Client: The target is the FlgN protein from Stakelama: MAAELLDLMQAMARITEQETELLYEHAPRAEIEEVVRDKIRLAAALDAQLARMERENPKWRAEIDPELRVELAEAAERMANSAKANGIALERKIAFAEDLILAIEQDTRRRRGSTSASYGAGGMMQRADLPSPIAINTQL

The starting antibody Fv, with heavy (HC) and light (LC) chains each numbered sequentially, is: VH: QVQLQESGPGLVEPSGTLSLTCAVSGGSISSVYWWTWVRQTPGTGLEWIGEINSSGSTNYNPSLKSRVTISVDKSKNQFSLKLSSVIAADTAAYYCARTRDPSRSGLYWGQGTLVTVSS VL: DIQMTQSPSSLSASVGDRVSITCRASQNISLYLNWYQQKPGKAPKLLINAFNLQASGVPSRVSGSGSGTDFTLTISSLQSEDFATYYCQQAYNSPLTFGQGTKVEIK

Backbone model:
């Protein structure tokens, strides 16, 4: 469960980095659109994984072994950095990174924030529906 | 959309060199992709031959490594396969393909070309 | 090398049947497994990408599941166009390796 989450987070970061690289290379619109389409599907898979983990074990954050916790934190940082570099619909990517960073901070973070780790599951879904980075970039 | 098309001689003599080219259209050979050769026979099924990225880095199937060379020509938007010292068992359908990472996403396949090793 | 073993090697089913094909890896490959469909005389076509993600243009009746070493391709309601050979392929490590194939015949 948590190992699969890590793989999904790393895949999200990597595909976002690849989109940025294609943008700098002035790749054909069709190639960029293909990558964006896959990115949207990965985001949906990541959301589904988080929902499943919460349903099957609401204590999953407390039960992550320390080594995996570090890897999850590094993946969340990579997702956030790749989203910033991409210069696209940051609400979706920032929302995912913020949720994961908060979920992973094991010391006191859960006590400070609401359990709106649900943080508008609807809000996350709405952010996942934002226009592709290609459409935004072509408007500039 | 990206299209991949294999070309080369359909008949190669034993001990000769199998030489194929894959032309990429509707897209470019870019740094995000790995460019792949796969072959298929009824006896061995699908066999991955190797891959190359835009910088020229390669990974080869150890079973073929001593005989295989994959190269890329970005100016022609092509990549190629050479398999030396061919034998009858190298008779197969040869496919070029593309993937985004060497181990992360599925293959987008070309059309395939049959190569027969026969005297 | 990671060995990929498919089961069954062939099956016959009727239109409307639920069909499952399994693929077992010789070691943990996490979620890095692809599924392809191949019709006679044609190149393989990607059906399921890594992370059990349905490829573009693939009907919703075709799905992948599993992780680690055991994976399943499911066709929930078999249609006449689903007559083909199906291959799994691990995308975890080089060399990339394929299952031996499963031929699906429609009665």
């Amino acid at each position: 469960m948590a190992a699969e989450l890590l793989d999904l987070m790393q895949a999200m970061a990597r595909i976002t980095e690849q989109e940025t690289e294609l943008l700098y290379e002035h790749a054909p619109r069709a190639e960029i659109e293909e990558v964006v389409r896959d990115k949207i599907r990965l985001a949906a898979a990541l959301d589904a994984q988080l929902a499943r983990m919460e349903r099957e074990n609401p204590k999953w954050r407390a039960e992550i072994d320390p080594e995996l916790r570090v890897e999850l934190a590094e993946a969340a940082e990579r997702m956030a950095n790749s989203a910033k570099a991409n210069g696209i619909a940051l609400e979706r990517k920032i929302a995912f990174a913020e949720d994961l960073i908060l979920a992973i901070e094991q010391d006191t973070r859960r006590r400070r924030g609401s359990t709106s780790a649900s943080y508008g599951a609807g809000g996350m879904m709405q952010r996942a529906d934002l226009p592709s980075p290609i459409a935004i970039n072509t408007q500039l | 959309q990206v299209q991949l098309q294999e070309s080369g001689p359909g008949l190669v003599e034993p001990s000769g060199t199998l030489s194929l080219t894959c032309a990429v259209s509707g897209g470019s050979i870019s740094s995000v992709y790995w460019w792949t050769w796969v072959r298929q026979t009824p006896g061995t099924g699908l066999e991955w031959i190797g891959e190359i990225n835009s910088s020229g880095s390669t990974n080869y199937n150890p079973s073929l490594k001593s005989r295989v060379t994959i190269s890329v020509d970005k100016s022609k938007n092509q990549f190629s396969l050479k398999l030396s010292s061919v034998i009858a068992a190298d008779t197969a359908a040869y496919y070029c393909a593309r993937t985004r990472d060497p181990s992360r996403s599925g293959l987008y396949w070309g059309q395939g070309t049959l190569v027969t090793v026969s005297s | 090398d990671i060995q990929m073993t498919q089961s069954p090697s062939s099956l016959s089913a009727s239109v409307g049947d639920r069909v499952s094909i399994t693929c077992r890896a010789s070691q943990n490959i996490s979620l890095y497994l692809n599924w392809y469909q191949q019709k006679p005389g044609k190149a393989p076509k990607l059906l399921i990408n890594a992370f059990n993600l349905q490829a573009s243009g693939v009907p919703s009746r075709v799905s992948g599941s599993g992780s680690g070493t055991d994976f399943t391709l499911t066709i929930s309601s078999l249609q006449s166009e689903d007559f083909a050979t199906y291959y799994c392929q691990q995308a975890y490590n080089s060399p990339l390796t394929f299952g031996q194939g499963t031929k699906v015949e429609i009665k």

Consultant: All structures and effects on binding here are computed, not measured, so they may be mistaken.

Client: The first mutant combines LC L31S and LC Q54R. L31, in CDR-L1, rests against target E4, and Q54, in CDR-L2, grazes target R41. What happens?

Consultant: Predicted affinity falls sharply. The mutant has no reliable docking position, so its contacts are unknown. Serine may give up useful packing, or arginine may repel target R41, but the effects cannot be separated. The starting design remains the current lead.

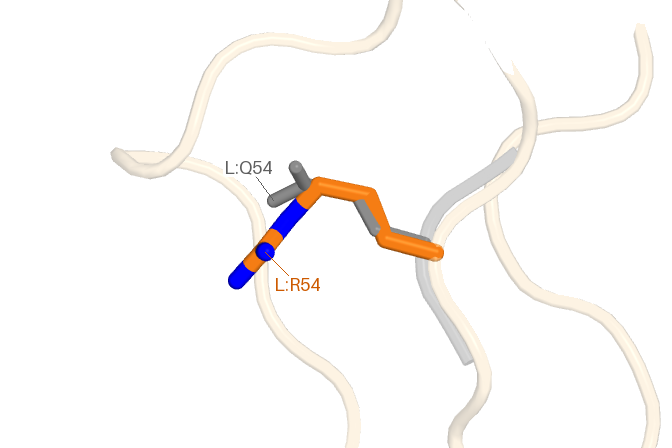
LC Q54R is overlaid on the earlier pose, with no target residue near enough to draw; close-ups show old side chains in gray, new ones in orange and target residues in blue. Dashes in these pictures mark polar contacts in a single prediction; some don't hold up in repeat predictions, and the text doesn't count them.

Client: What about LC Y32R with LC Q54L? Y32, in CDR-L1, lies against target D7, and Q54 has that faint contact with target R41.

Consultant: Predicted affinity is about the same, so neither replacement is kept. R32 forms a salt bridge with D7, the L54 backbone hydrogen-bonds to R41, and LC L31 reaches target L8. These gains may only offset the lost tyrosine packing.

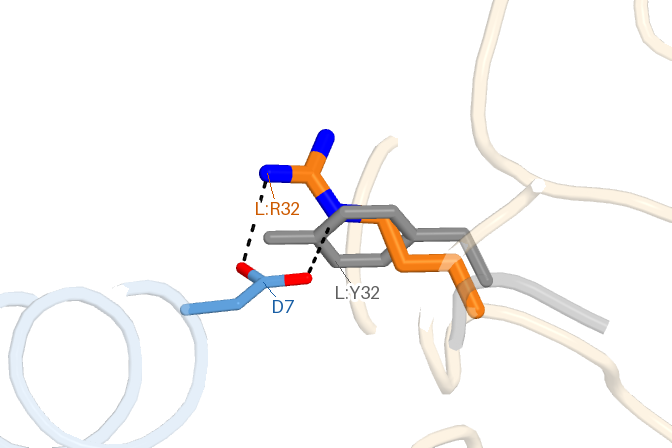
LC Y32R is shown with target D7.

Client: In CDR-H1, the HC S28 backbone hydrogen-bonds to target E31, and HC V32 nestles against target Q18, E21 and L22. How do S28K and V32H fare together?

Consultant: They come out far behind in the prediction and are dropped. No dependable pose emerges. Histidine may be too large or polar for the valine's place, though the lysine could also be responsible.

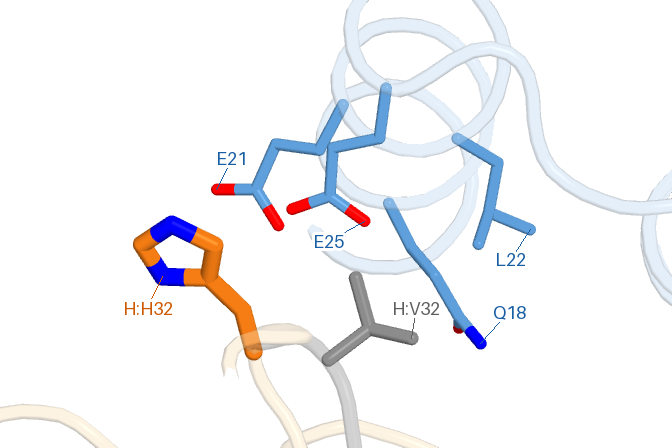
HC V32H is shown with target Q18, E21, L22 and E25.

Client: Next come HC S31R and LC A55P. S31, in CDR-H1, hydrogen-bonds to target E21 and E25, while A55, in CDR-L2, only brushes target R41.

Consultant: The calculation disfavors this mutant, and the current lead stands. R31 makes salt bridges with target E25 and E31 and touches A27, but loses the bond to E21. HC R100 gains a salt bridge with target E34, and P55 skims target R37 and R41. The contacts don't explain the decline. Exposed salt bridges can be worth little, and proline may strain its loop.

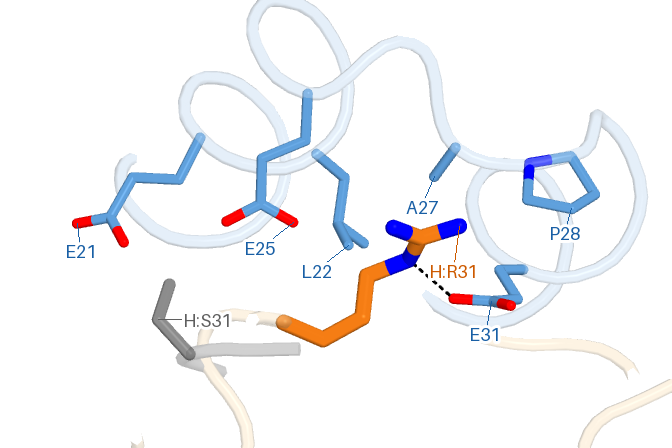
HC S31R is shown with target E21, L22, E25, A27, P28 and E31.

Client: And HC G26R with LC S30L? G26, in CDR-H1, lightly touches target P28 and E31. S30, in CDR-L1, hydrogen-bonds to target D7.

Consultant: Predicted affinity is lower, so both are set aside. R26 finds no lasting partner and L30 merely grazes D7, although HC R104 now meets target A11. Leucine has no hydroxyl to offer the aspartate, which may be the cost, as may the loss of glycine's flexibility.

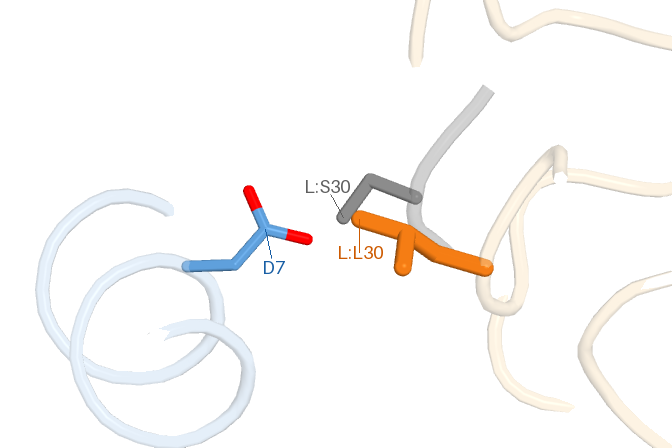
LC S30L is shown with target D7.

Client: HC Y33, in CDR-H1, makes only glancing contact with target L22, E31 and E34. What does Y33W do alone?

Consultant: It is predicted to improve binding, and this mutant becomes the current lead. W33 lies against E31 and E34 and hydrogen-bonds to E31, while HC R100 gains contact with target I15. The larger indole probably spans a gap that tyrosine leaves, covering the glutamates' carbon stems while offering an NH donor.

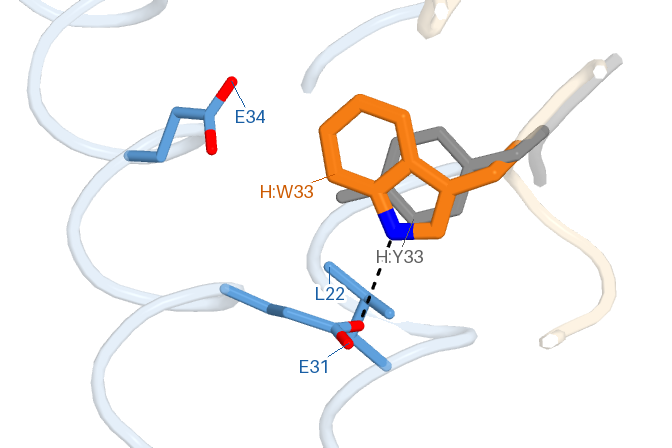
HC Y33W is shown with target L22, E31 and E34.

Client: On that background, consider HC G26W and HC R100L. G26 just reaches target P28. R100, in CDR-H3, contacts target I15, hydrogen-bonds to Q18 through side chain and backbone, and forms a salt bridge with D38.

Consultant: Predicted affinity falls, and neither is carried forward. L100 sits against target I15, Q18 and V35 and keeps the backbone bond, but the side-chain hydrogen bond and salt bridge disappear. W26 only brushes target A30. Arginine may suit this mixed surface by combining a greasy stem with a charged tip, though G26W could share the blame.

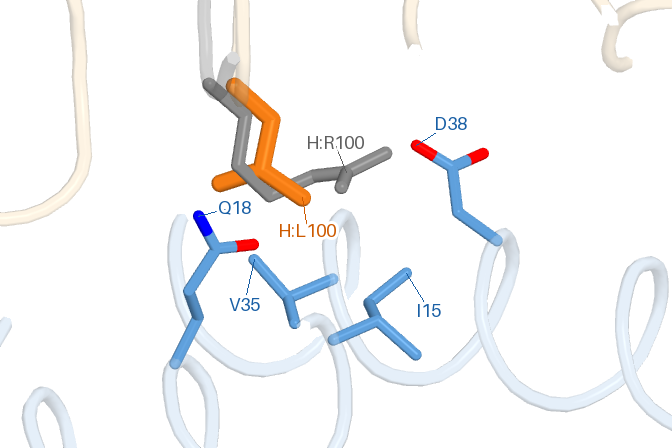
HC R100L is shown with target I15, Q18, V35 and D38.

Client: What of HC R98L plus LC Y32H? R98, in CDR-H3, has a salt bridge with target E34. Y32 now both leans on and hydrogen-bonds to target D7.

Consultant: This pair is predicted to impair binding severely and is discarded. H32 preserves both interactions with D7, but L98 has no stable target contact. The pose shifts, and HC R100 loses its packing against target I15 and Q18. That points toward the R98 salt bridge as an anchor, without isolating it.

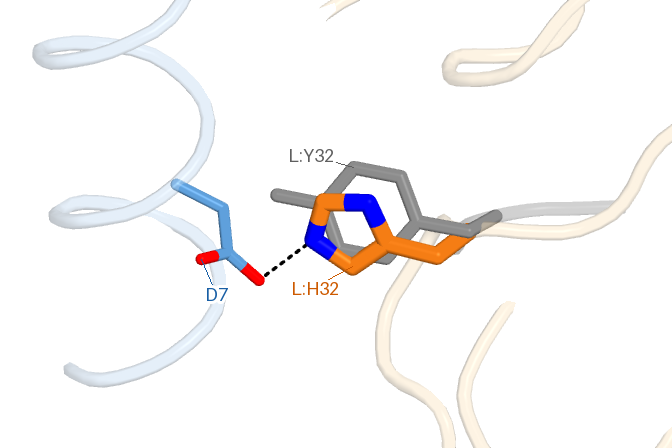
LC Y32H is shown with target D7.

Client: Back in CDR-H1, how about HC S28A and HC S30T? S28 has its backbone bond to target E31, and S30 skims target E25.

Consultant: The calculation shows no real difference, so the current lead is unchanged. A28 keeps the backbone bond, suggesting that the serine hydroxyl is dispensable. T30 lightly touches target L22, E25 and E31, and HC S31 picks up a hydrogen bond to target E21.

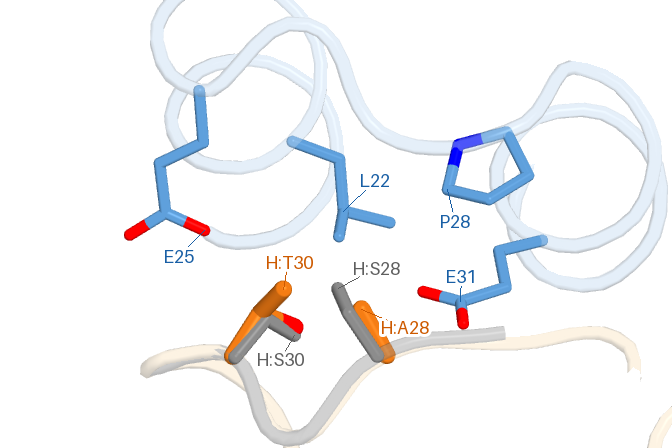
HC S30T and HC S28A are shown with target L22, E25, P28 and E31.

Client: LC F51, in CDR-L2, sits against target D7, L8, A11 and L42. What follows from F51H?

Consultant: It comes out behind in the prediction, so phenylalanine stays. H51 still touches D7 and L8 but loses A11 and L42. LC Y32 also lets go of D7, and LC L53 of target R41. A smaller, more polar ring probably covers this hydrophobic patch poorly.

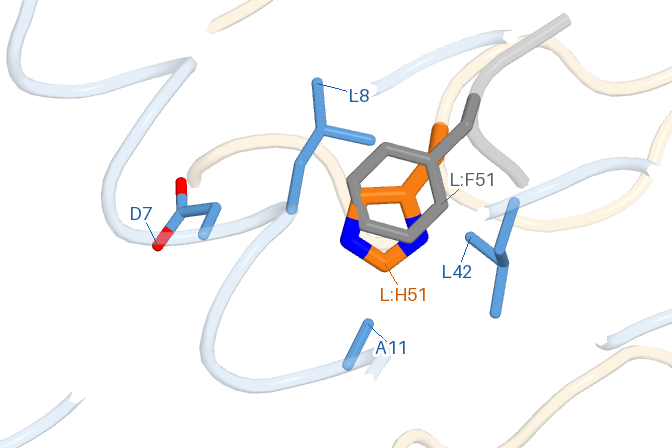
LC F51H is shown with target D7, L8, A11 and L42.

Client: The next mutant has LC L31Y and LC A55T. L31 rests on target E4, and A55 is marginally in contact with target R41.

Consultant: Predicted affinity is lower, and the mutant is not kept. Y31 adds a hydrogen bond to E4, HC Y108 gains one to target E34, and T55 still grazes R41. However, the hydrogen bonds from LC S67 to E4 and LC Y32 to target D7 vanish, as does HC W33's packing on target E31. The bulkier tyrosine may unsettle the surrounding fit.

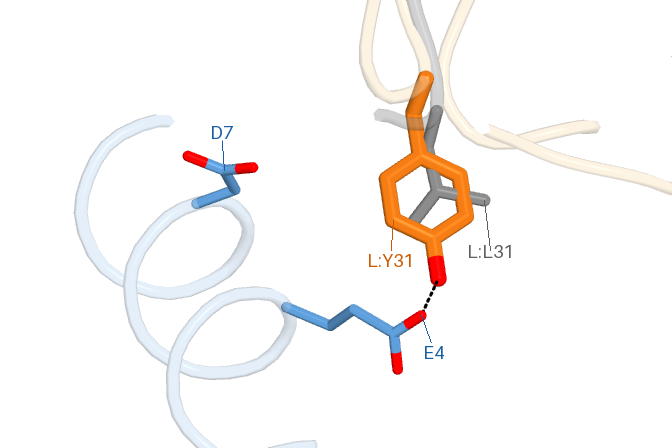
LC L31Y is shown with target E4 and D7.

Client: Suppose HC S103F is paired with LC Y32R. S103, in CDR-H3, has no consistent target contact, while Y32 lies against target D7 and hydrogen-bonds to it.

Consultant: Predicted affinity rises, making this the current lead, with HC Y33W retained. R32 forms a salt bridge with D7 and LC L31 gains target L8, while HC D101 loses its packing and salt bridge with target R14. F103 has no consistent contact either, though it might influence the loop's shape. Arginine complements the aspartate, but the earlier Y32R mutant, with Q54L, showed no net gain, so neither replacement can take sole credit.

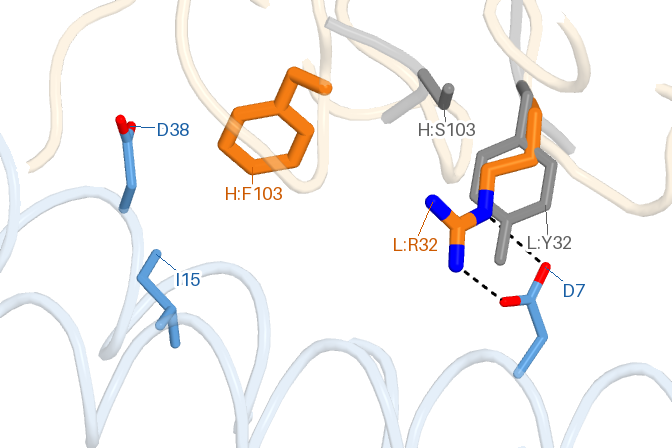
LC Y32R and HC S103F are shown with target D7, I15 and D38.

Client: LC F51 still contacts target D7, L8, A11 and L42. How does F51K compare?

Consultant: The calculation strongly disfavors it, and F51 stays. K51 reaches L8, A11 and L42 but loses D7, despite the opposite charge. HC S28's backbone bond to target E31 and LC L53's contact with target R41 also go. Together with F51H, this suggests that the patch prefers a broad nonpolar ring to a polar or charged group.

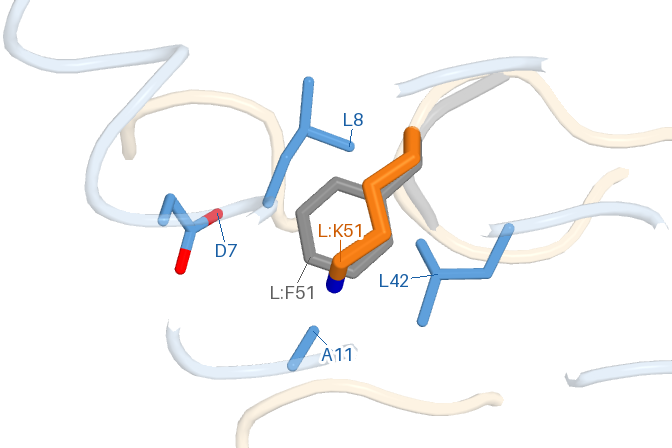
LC F51K is shown with target D7, L8, A11 and L42.

Client: What about HC S28Y with HC V32F? S28 bonds to target E31 through its backbone, and V32 fits against target Q18, E21 and L22.

Consultant: Predicted affinity is much lower, so both are dropped. Y28 rests on target P28 but loses the backbone bond, and F32 keeps Q18 and L22 but loses E21. Both mutants that enlarge these positions fare badly, suggesting limited room, although it is unclear which position matters more.

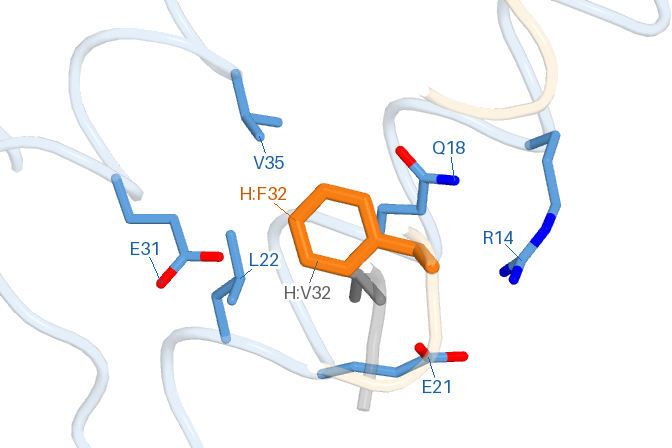
HC V32F is shown with target R14, Q18, E21, L22, E31 and V35.

Client: LC N93, in CDR-L3, has no persistent contact with the target. What does N93S do?

Consultant: Predicted affinity hardly moves, and the current lead stands. S93 likewise makes no persistent contact, which probably explains the indifference. HC R100 loses its contact with target V35 at no apparent cost.

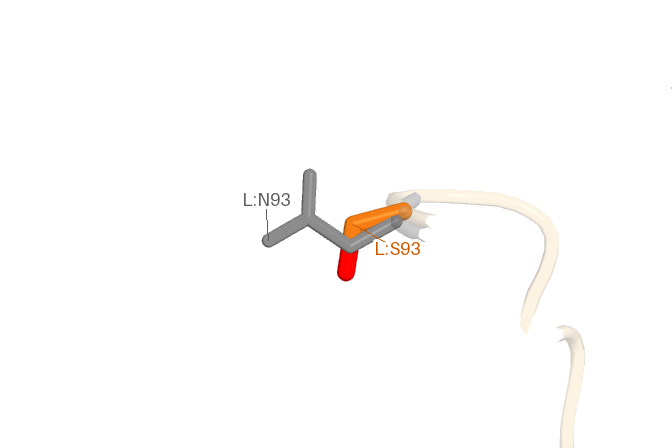
LC N93S is shown, with no target residue near enough to draw.

Client: And LC A55T by itself, where the alanine brushes target R41?

Consultant: It comes out about level in the prediction and is not adopted. T55 has no stable contact, while neighboring LC S56 gains a hydrogen bond to R41. This tolerance makes L31Y the likelier cause of the earlier pair's decline, although the background differs.

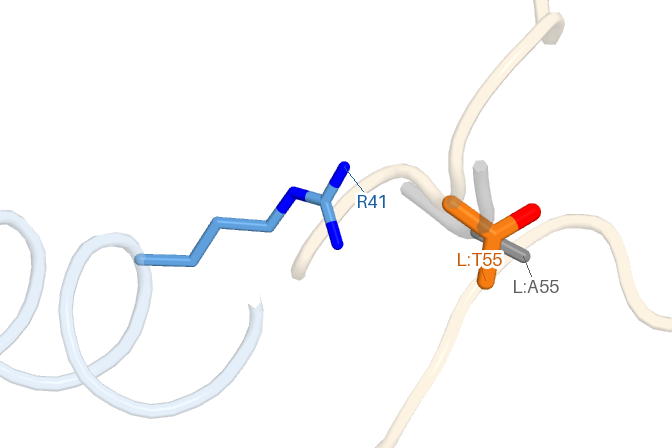
LC A55T is shown with target R41.

Client: How do HC R98H and LC S30Q fare? R98 holds the salt bridge with target E34, and S30 hydrogen-bonds to target D7.

Consultant: They are predicted to impair binding greatly, and no trustworthy pose is found. Histidine, shorter and mostly uncharged, probably cannot replace the salt bridge, which would agree with the R98L mutant. Glutamine may also be too long for the serine's place. Neither is kept.

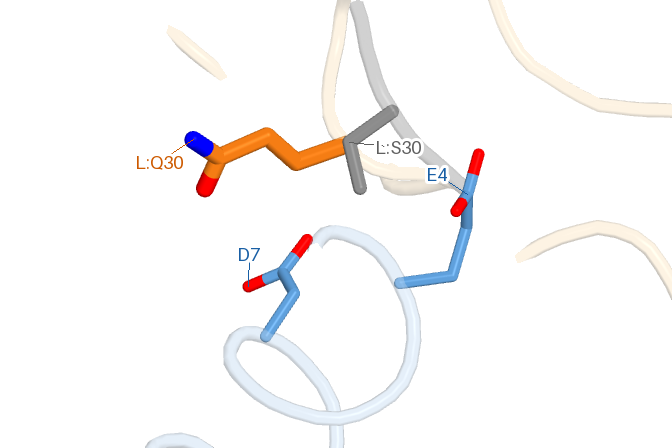
LC S30Q is overlaid on the earlier pose, with target E4 and D7.

Client: Which design is best overall?

Consultant: It is the one carrying HC Y33W, HC S103F and LC Y32R, with a confidently modelled interface and far higher predicted affinity than the start. Its sequence is: VH: QVQLQESGPGLVEPSGTLSLTCAVSGGSISSVWWWTWVRQTPGTGLEWIGEINSSGSTNYNPSLKSRVTISVDKSKNQFSLKLSSVIAADTAAYYCARTRDPFRSGLYWGQGTLVTVSS VL: DIQMTQSPSSLSASVGDRVSITCRASQNISLRLNWYQQKPGKAPKLLINAFNLQASGVPSRVSGSGSGTDFTLTISSLQSEDFATYYCQQAYNSPLTFGQGTKVEIK

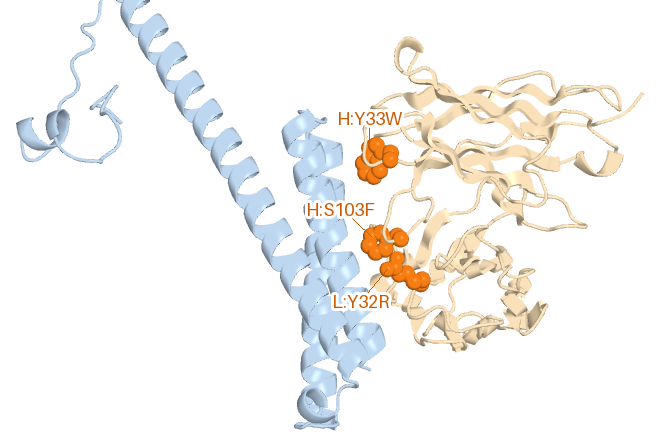
The whole final complex shows the target in pale blue, the binder in pale orange and the side chains that differ from the start as orange spheres.

Client: What does this target want from a binder?

Consultant: The predictions favor hydrophobic packing flanked by partners for the acidic residues on its helices. The clearest preferences, from single replacements, are phenylalanine at LC 51 over target L8, A11 and L42, and tryptophan at HC 33 against target E31.

Paired replacements suggest arginine at HC 98 for target E34, and at HC 100 beside target Q18 and V35. They also point to compact residues at HC 28 and 32, preserving the backbone bond to target E31 and the fit against Q18, E21 and L22. On the light chain, S30 and R32 engage target D7, while L31 covers E4 and L8. R32 is favored in combination with HC F103, whose role is unexplained.

The calculations argue against polar or charged residues at LC 51, removing the CDR-H3 arginines at 98 and 100, and crowding HC 28 and 32 or LC 31. Modest changes at LC 55 and 93 make little predicted difference, and an added salt bridge or hydrogen bond does not by itself ensure higher predicted affinity.